Researcher: The target is a winged helix-turn-helix transcriptional regulator from Streptomycetaceae, possibly one domain of it. The site is a mostly helical surface, and the binder is a nanobody.

Target sequence: MIEWDETRPKWEQVAEVIRGQIEAGELPSGARVPSVVALTQQYGIAQATAQKVLVNLRLEGLIKTTHGMGSFVI

Starting nanobody: EVQLVESGGGVVQPGGSLRLSCAASGFSFSIARLYWYRQAAGIERELIASINRAGDTNYVDSVKGRFTISRDNSENTMYLQMNSLRAEDTGLYYCAAFFKDASAGNRWVDYWGQGTLVTVSS

Folding the sequences together gives this model.
Amino acid sequence: MIEWDETRPKWEQVAEVIRGQIEAGELPSGARVPSVVALTQQYGIAQATAQKVLVNLRLEGLIKTTHGMGSFVI
Amino acid sequence: EVQLVESGGGVVQPGGSLRLSCAASGFSFSIARLYWYRQAAGIERELIASINRAGDTNYVDSVKGRFTISRDNSENTMYLQMNSLRAEDTGLYYCAAFFKDASAGNRWVDYWGQGTLVTVSS
């Protein structure tokens, strides 16, 4: 369970965790990133919040989405 | 102590330009991913541009072609050149840095500035 900082949006905090996992090699290049459903279950966040996490990780160039296959670390 | 200080915000007419700066202390930009976010009134802040350690940049569609992120590691400063400004660009602009911080137990951490206000109005 993440210790939430109430002064920041939840999507920012989840993105920070996943970014850290990528940088530490816990999610290596080509690894599957948790789906929207997995993120909602793992972090107790709304589906829209989980989508925002993945959208932002894609926009910063850390993950790619393959239609029908999911999101993967670049 | 890690600090990020934004500057360069102000009031500008539509179509105008501004250049924002973010000066860092307590760490070297060379080890960090760097970001510009903005926050319009009543909404959560949003990523608008990023630049990685190798200098690769990414932009959201709403700013592509108008905004340019850059970094000067020798000055420990990041910039956002904003051209062709629109009313919807009004908001508080934050710089952020993400790096492995030895002084924070070698954790990967986001650090944020306090923001600089940009107002686009006629």

How do they meet?

Modeller: Every structure and binding effect here is computed rather than measured. Numbering runs sequentially along each chain, with no antibody scheme.

The binder's R33 in CDR1 and R53 in CDR2 form salt bridges with target E23. In CDR3, F98 and W108 lie along the target stretch from E16 to E23. Binder Y35 and N58 meet target E60, while framework L47 and V60 rest on target L59. Framework E44 and R45 pair with target K52 and E12, respectively.

Researcher: The first round changes the binder from N to E at position 58 and D to Y at position 110. Is binding diminished?

Modeller: Yes, predicted binding is diminished. Binder N58 lies against target E60, where a glutamate could be repelled. D110 in CDR3 sits near the like-charged target E16 but forms a salt bridge with target R19, which tyrosine cannot keep. The variant has no reliable pose, and neither substitution can be blamed separately. The start remains the working design.

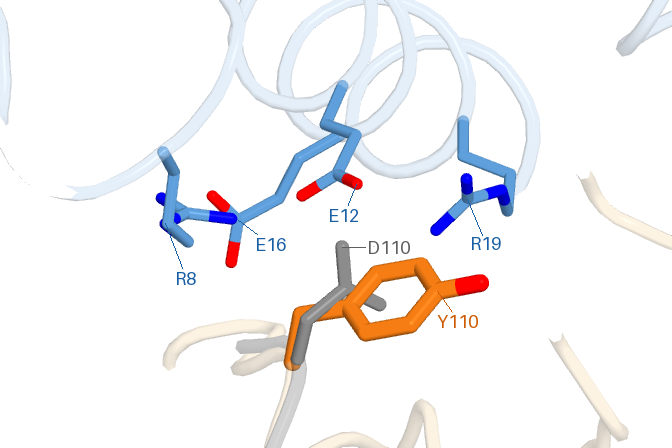
D to Y at position 110, overlaid on the earlier pose, with the old side chain gray, the new one orange and target R8, E12, E16 and R19 blue. These views use one predicted model apiece and draw its polar contacts as dashes; the text follows the consensus of the predictions, so the two can differ.

Researcher: True or false: R to E at position 53 would cost the binder some binding.

Modeller: True, binding is predicted to fall. Reversing the charge removes the arginine that pairs with target E23 and plausibly introduces repulsion, though the new arrangement is uncertain.

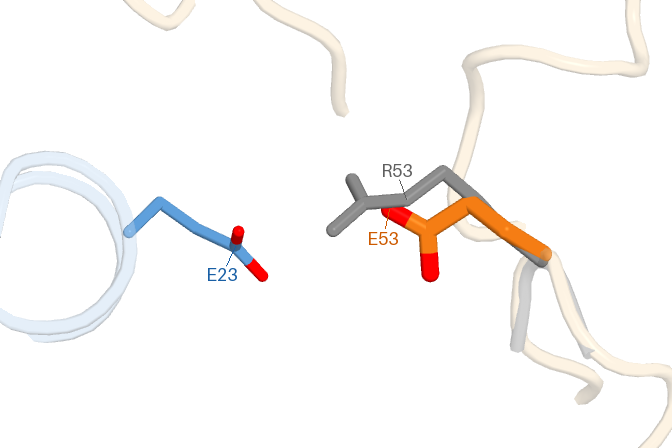
R to E at position 53, overlaid on the earlier pose beside target E23.

Researcher: Would W to N at position 108 likely compromise the binder's hold?

Modeller: Yes, the modelled hold weakens. The tryptophan covers target G20 and E23, and glycine leaves room for a broad ring to approach the backbone. Asparagine probably covers less, but the variant cannot be placed with confidence.

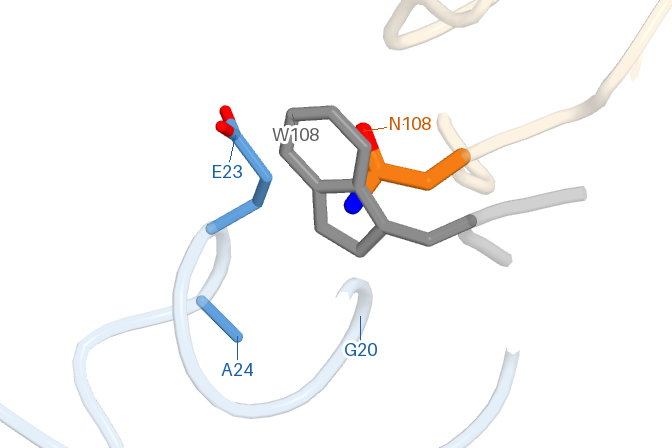
W to N at position 108, with target G20, E23 and A24.

Researcher: Does F to R at position 98, together with W to N at position 108, push affinity up or down?

Modeller: Up, by prediction, and this becomes the working design. Binder F98 lies against target E16, R19 and G20. Its replacement stays against R19, despite their like charges, and adds a salt bridge to target E23, which binder N108 also touches. Elsewhere, binder S50 gains a hydrogen bond to the target's L59 backbone. Binder Y35 loses its contact with target R19 and its hydrogen bond to E60, and binder R45 loses its salt bridge.

Since N108 alone ranks worse, R98 appears to drive the gain in this background. Whether it needs N108 is untested.

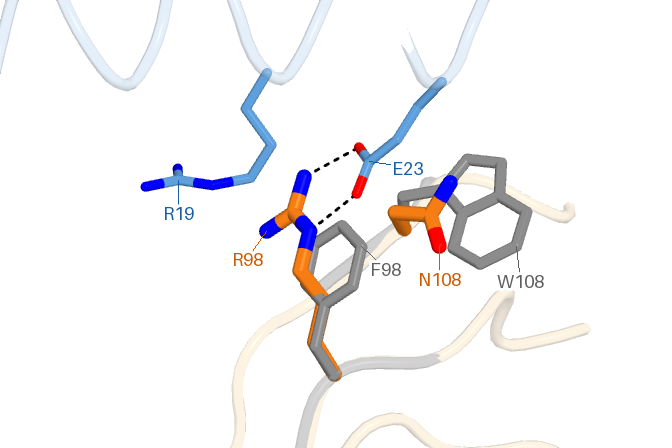
F to R at position 98 and W to N at position 108 near target R19 and E23, with the old binder overlaid on the new pose.

Researcher: Is binding diminished with R to E at position 98?

Modeller: Yes, sharply, in the prediction. Glutamate might suit target R19, but it gives up the salt bridge to target E23 and could repel that residue. No dependable pose emerges.

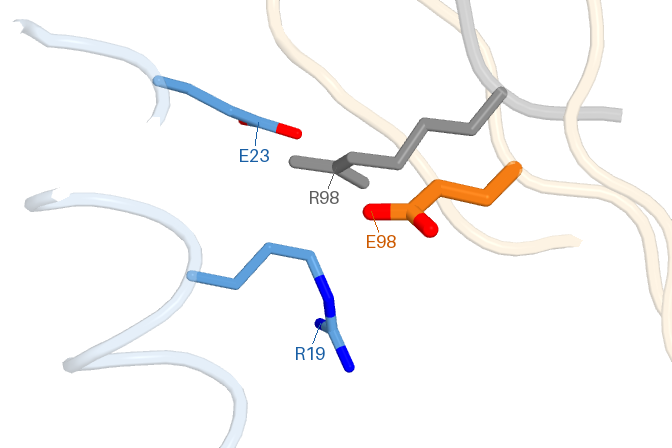
R to E at position 98, with target R19 and E23.

Researcher: True or false: R to E at position 33 would cost binding.

Modeller: True, and the computed loss is large. Binder R33 pairs with target E23 and leans on L62. The variant's contacts are unresolved, but an acid facing another acid is a likely problem.

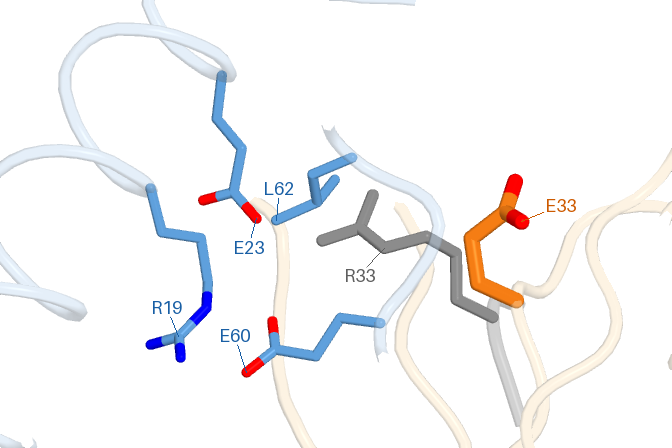
R to E at position 33, with target R19, E23, E60 and L62.

Researcher: Would N to E at position 108 compromise the hold?

Modeller: Yes, it is expected to loosen greatly. Binder N108 rests on target E23 without carrying a charge. Glutamate would probably be repelled there, although the model gives no trustworthy placement.

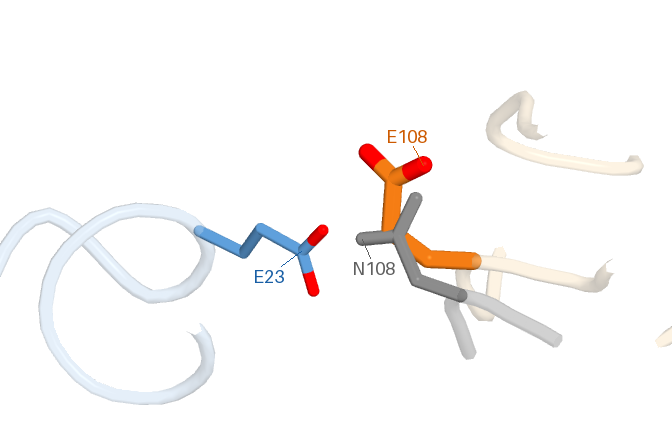
N to E at position 108, beside target E23.

Researcher: Which way does R to Y at position 98 push affinity?

Modeller: Far down, as modelled, with no convincing pose. Tyrosine brings back a ring like the original phenylalanine, but cannot form a salt bridge with target E23. That suggests the positive charge matters more than bulk here.

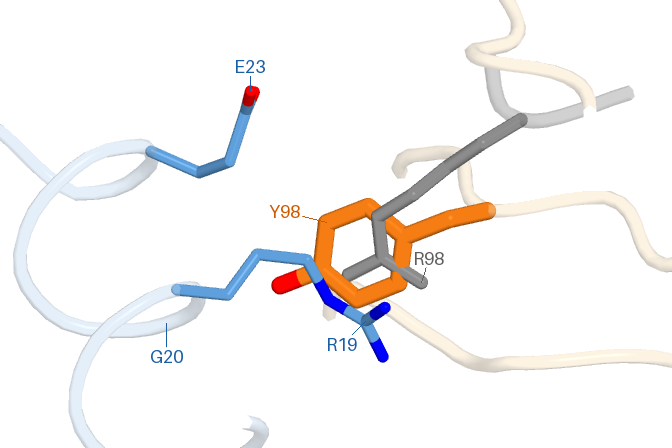
R to Y at position 98, with target R19, G20 and E23.

Researcher: Does R to Y at position 33 diminish binding?

Modeller: Yes, predicted binding drops steeply. A ring might still lean on target L62, but it cannot replace the ionic pairing with target E23. That is an inference, since the variant's position is unclear.

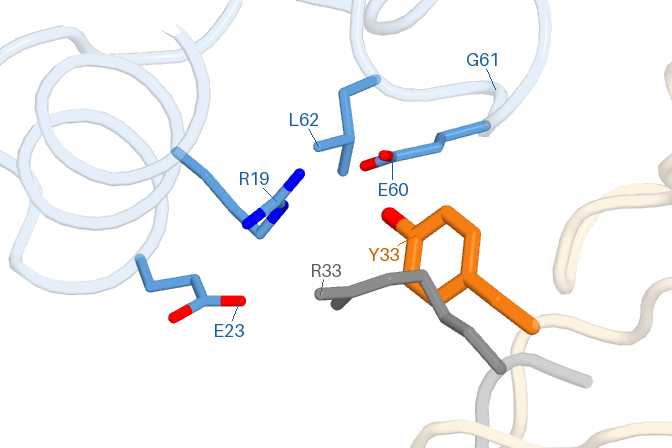
R to Y at position 33, with target R19, E23, E60, G61 and L62.

Researcher: True or false: S to G at position 50 would sacrifice some binding.

Modeller: True, a great deal by prediction. This CDR2 serine hydrogen bonds to the target's L59 backbone and sits against E60. Glycine has no hydroxyl and makes the chain more flexible, and either could explain why no clear pose appears.

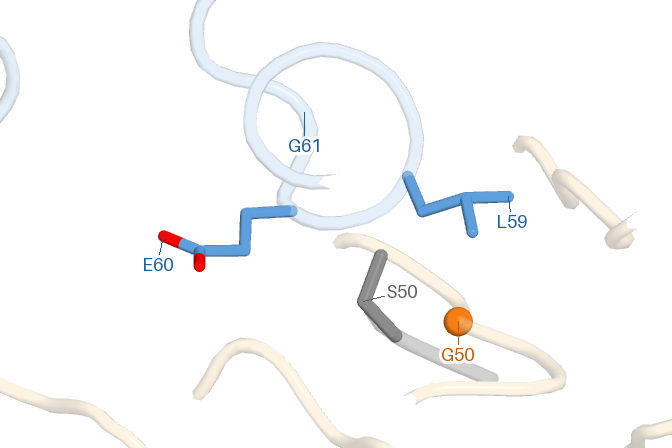
S to G at position 50, with target L59, E60 and G61.

Researcher: Would S to R at position 50 compromise the hold?

Modeller: Yes, the computed hold is much weaker. Arginine could in principle pair with target E60, but serine sits close to the target backbone, where a long side chain may not fit. The variant has no reliable placement.

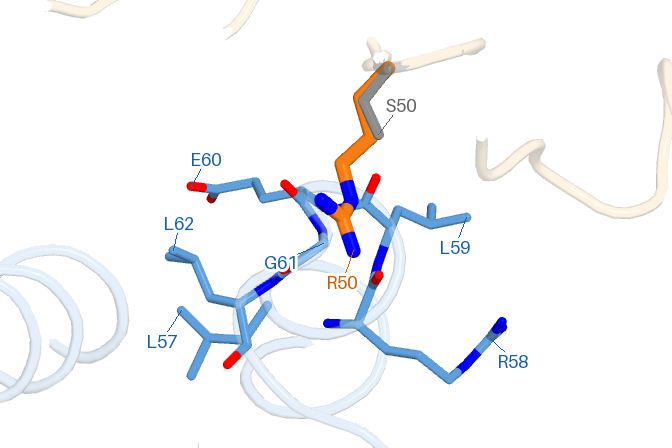
S to R at position 50, overlaid on the earlier pose beside target L57 through L62.

Researcher: What is your view of Y to W at position 35: affinity up or down?

Modeller: Well down, the prediction says. This CDR1 tyrosine rests against target E60. The larger indole may crowd that spot, though there is no credible pose to confirm it.

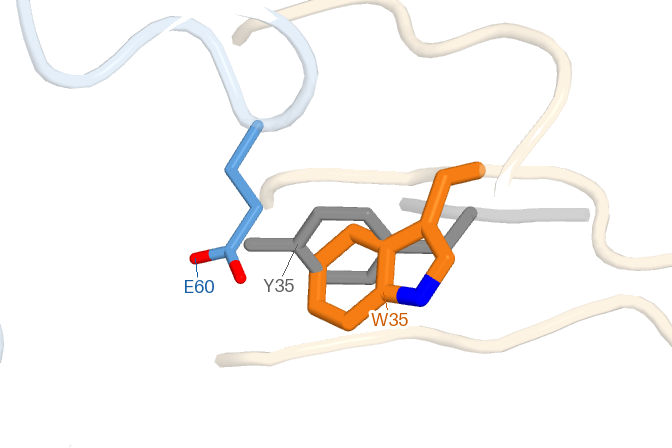
Y to W at position 35, beside target E60.

Researcher: Is binding diminished with R to G at position 53?

Modeller: No, predicted binding is enhanced, and G53 joins the working design. By now binder R53 has no lasting target contact, and glycine makes none either. Binder R33 also loses its contact with target L62, so the contacts do not explain the gain. The earlier glutamate substitution differs in adding negative charge, and in replacing an arginine still paired with target E23.

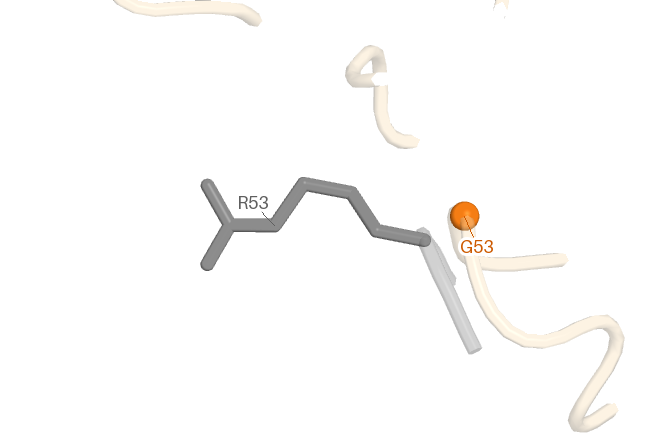
R to G at position 53, with no target residue near enough to draw.

Researcher: True or false: R to K at position 33 with R to Y at position 98 would cost binding.

Modeller: True, the expected loss is large, and the pose is unresolved. Both arginines pair with target E23. Tyrosine at 98 already fares badly alone, so this round says little about the lysine.

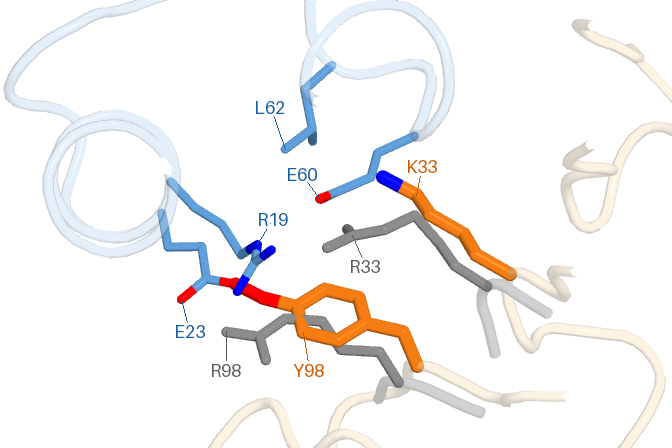
R to Y at position 98 and R to K at position 33, with target R19, E23, E60 and L62.

Researcher: Would S to I at position 50 plus R to Y at position 98 compromise the hold?

Modeller: Yes, severely, as modelled. Isoleucine cannot make serine's hydrogen bond to target L59, and tyrosine lacks the charge for target E23. No firm pose emerges, and isoleucine's share of the loss is unknown.

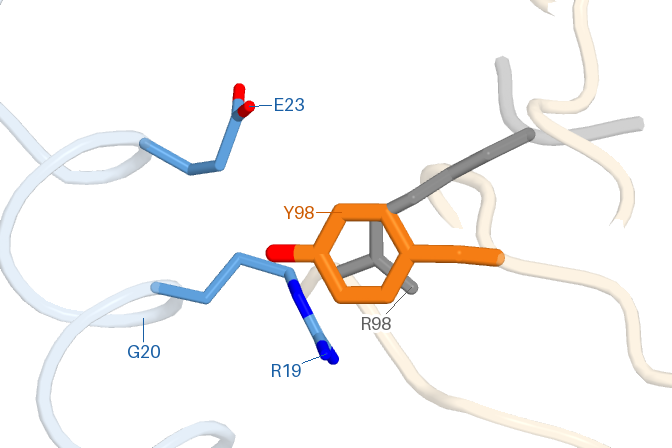
R to Y at position 98, with target R19, G20 and E23.

Researcher: Does R to K at position 33, on its own, move affinity up or down?

Modeller: Far down, by computation. Lysine keeps the charge, yet loses the salt bridge to target E23 and only grazes L62. Binder E44 gains contact with target P9, and binder D110 pairs with target R19, without making up the loss. Arginine's longer reach and forked guanidinium group seem to matter beyond charge alone.

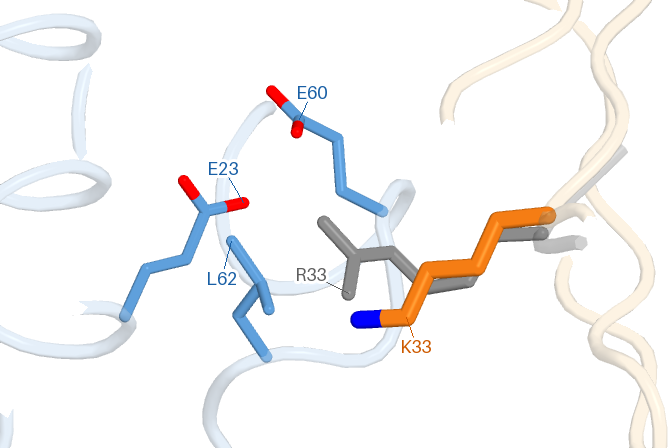
R to K at position 33, with target E23, E60 and L62.

Researcher: Is binding diminished with Y to R at position 35?

Modeller: No, it is predicted to improve, and R35 enters the working design. Tyrosine touches target E60, whereas arginine keeps no consistent target contact. Longer-range attraction to that acid is possible, and tryptophan would offer none, but direct contacts do not account for the result.

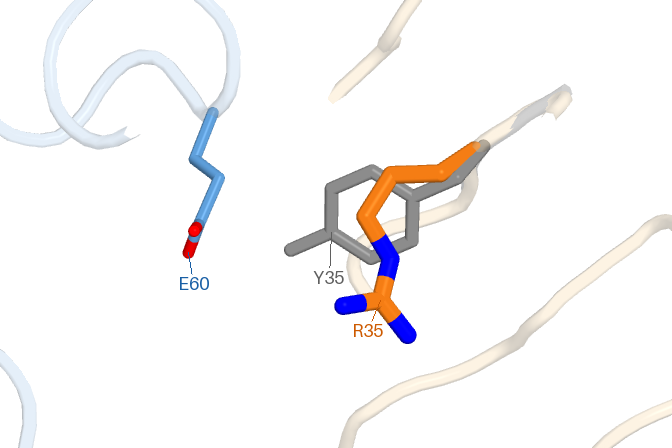
Y to R at position 35, near target E60.

Researcher: True or false: S to W at position 50 with N to I at position 58 would cost binding.

Modeller: True, modelled binding falls heavily, with no dependable pose. Binder N58 now lies against target L59, which isoleucine might suit. Tryptophan, however, removes the serine that bonds to the L59 backbone and may crowd target E60. That fits the other substitutions at 50, though this pair cannot be separated.

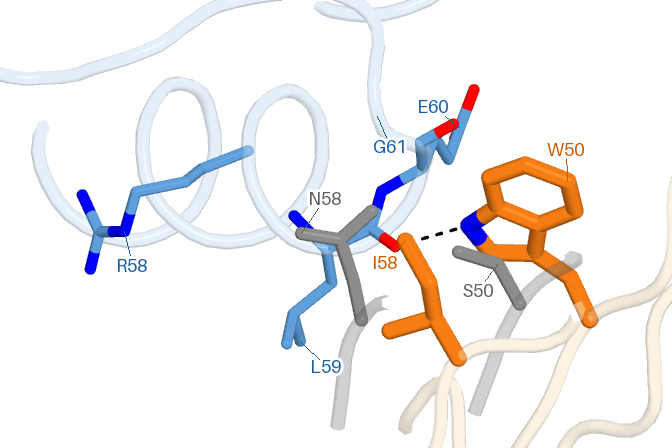
S to W at position 50 and N to I at position 58, with target R58, L59, E60 and G61.

Researcher: Which design comes out best overall?

Modeller: The one carrying R35, G53, R98 and N108. Its predicted binding is far better than the start's, with moderate confidence in the interface.

Final sequence: EVQLVESGGGVVQPGGSLRLSCAASGFSFSIARLRWYRQAAGIERELIASINGAGDTNYVDSVKGRFTISRDNSENTMYLQMNSLRAEDTGLYYCAARFKDASAGNRNVDYWGQGTLVTVSS

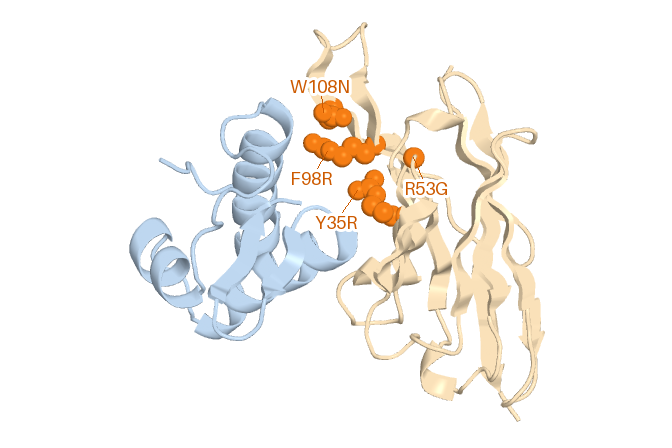
The whole final complex, with the target pale blue, the binder pale orange and the side chains that differ from the start as orange spheres.

Researcher: What does this target want from a binder?

Modeller: The predictions favor arginines at binder positions 33 and 98, both paired with target E23, and a neutral residue such as asparagine beside them at 108. At 50 they favor serine, small and able to hydrogen bond to the target's L59 backbone. Binder L47, N58 and V60 surround that leucine, while binder E44 engages target W11 and K52, although none of these is tested individually. Arginine at 35 and glycine at 53 are favored without lasting target contact.

They argue against acidic side chains facing target E23, tyrosine at 33 or 98, tryptophan at 35, and either removing or greatly enlarging the side chain at 50. At 33, even lysine is a poor predicted substitute, so the side chain apparently needs arginine's shape as well as its charge.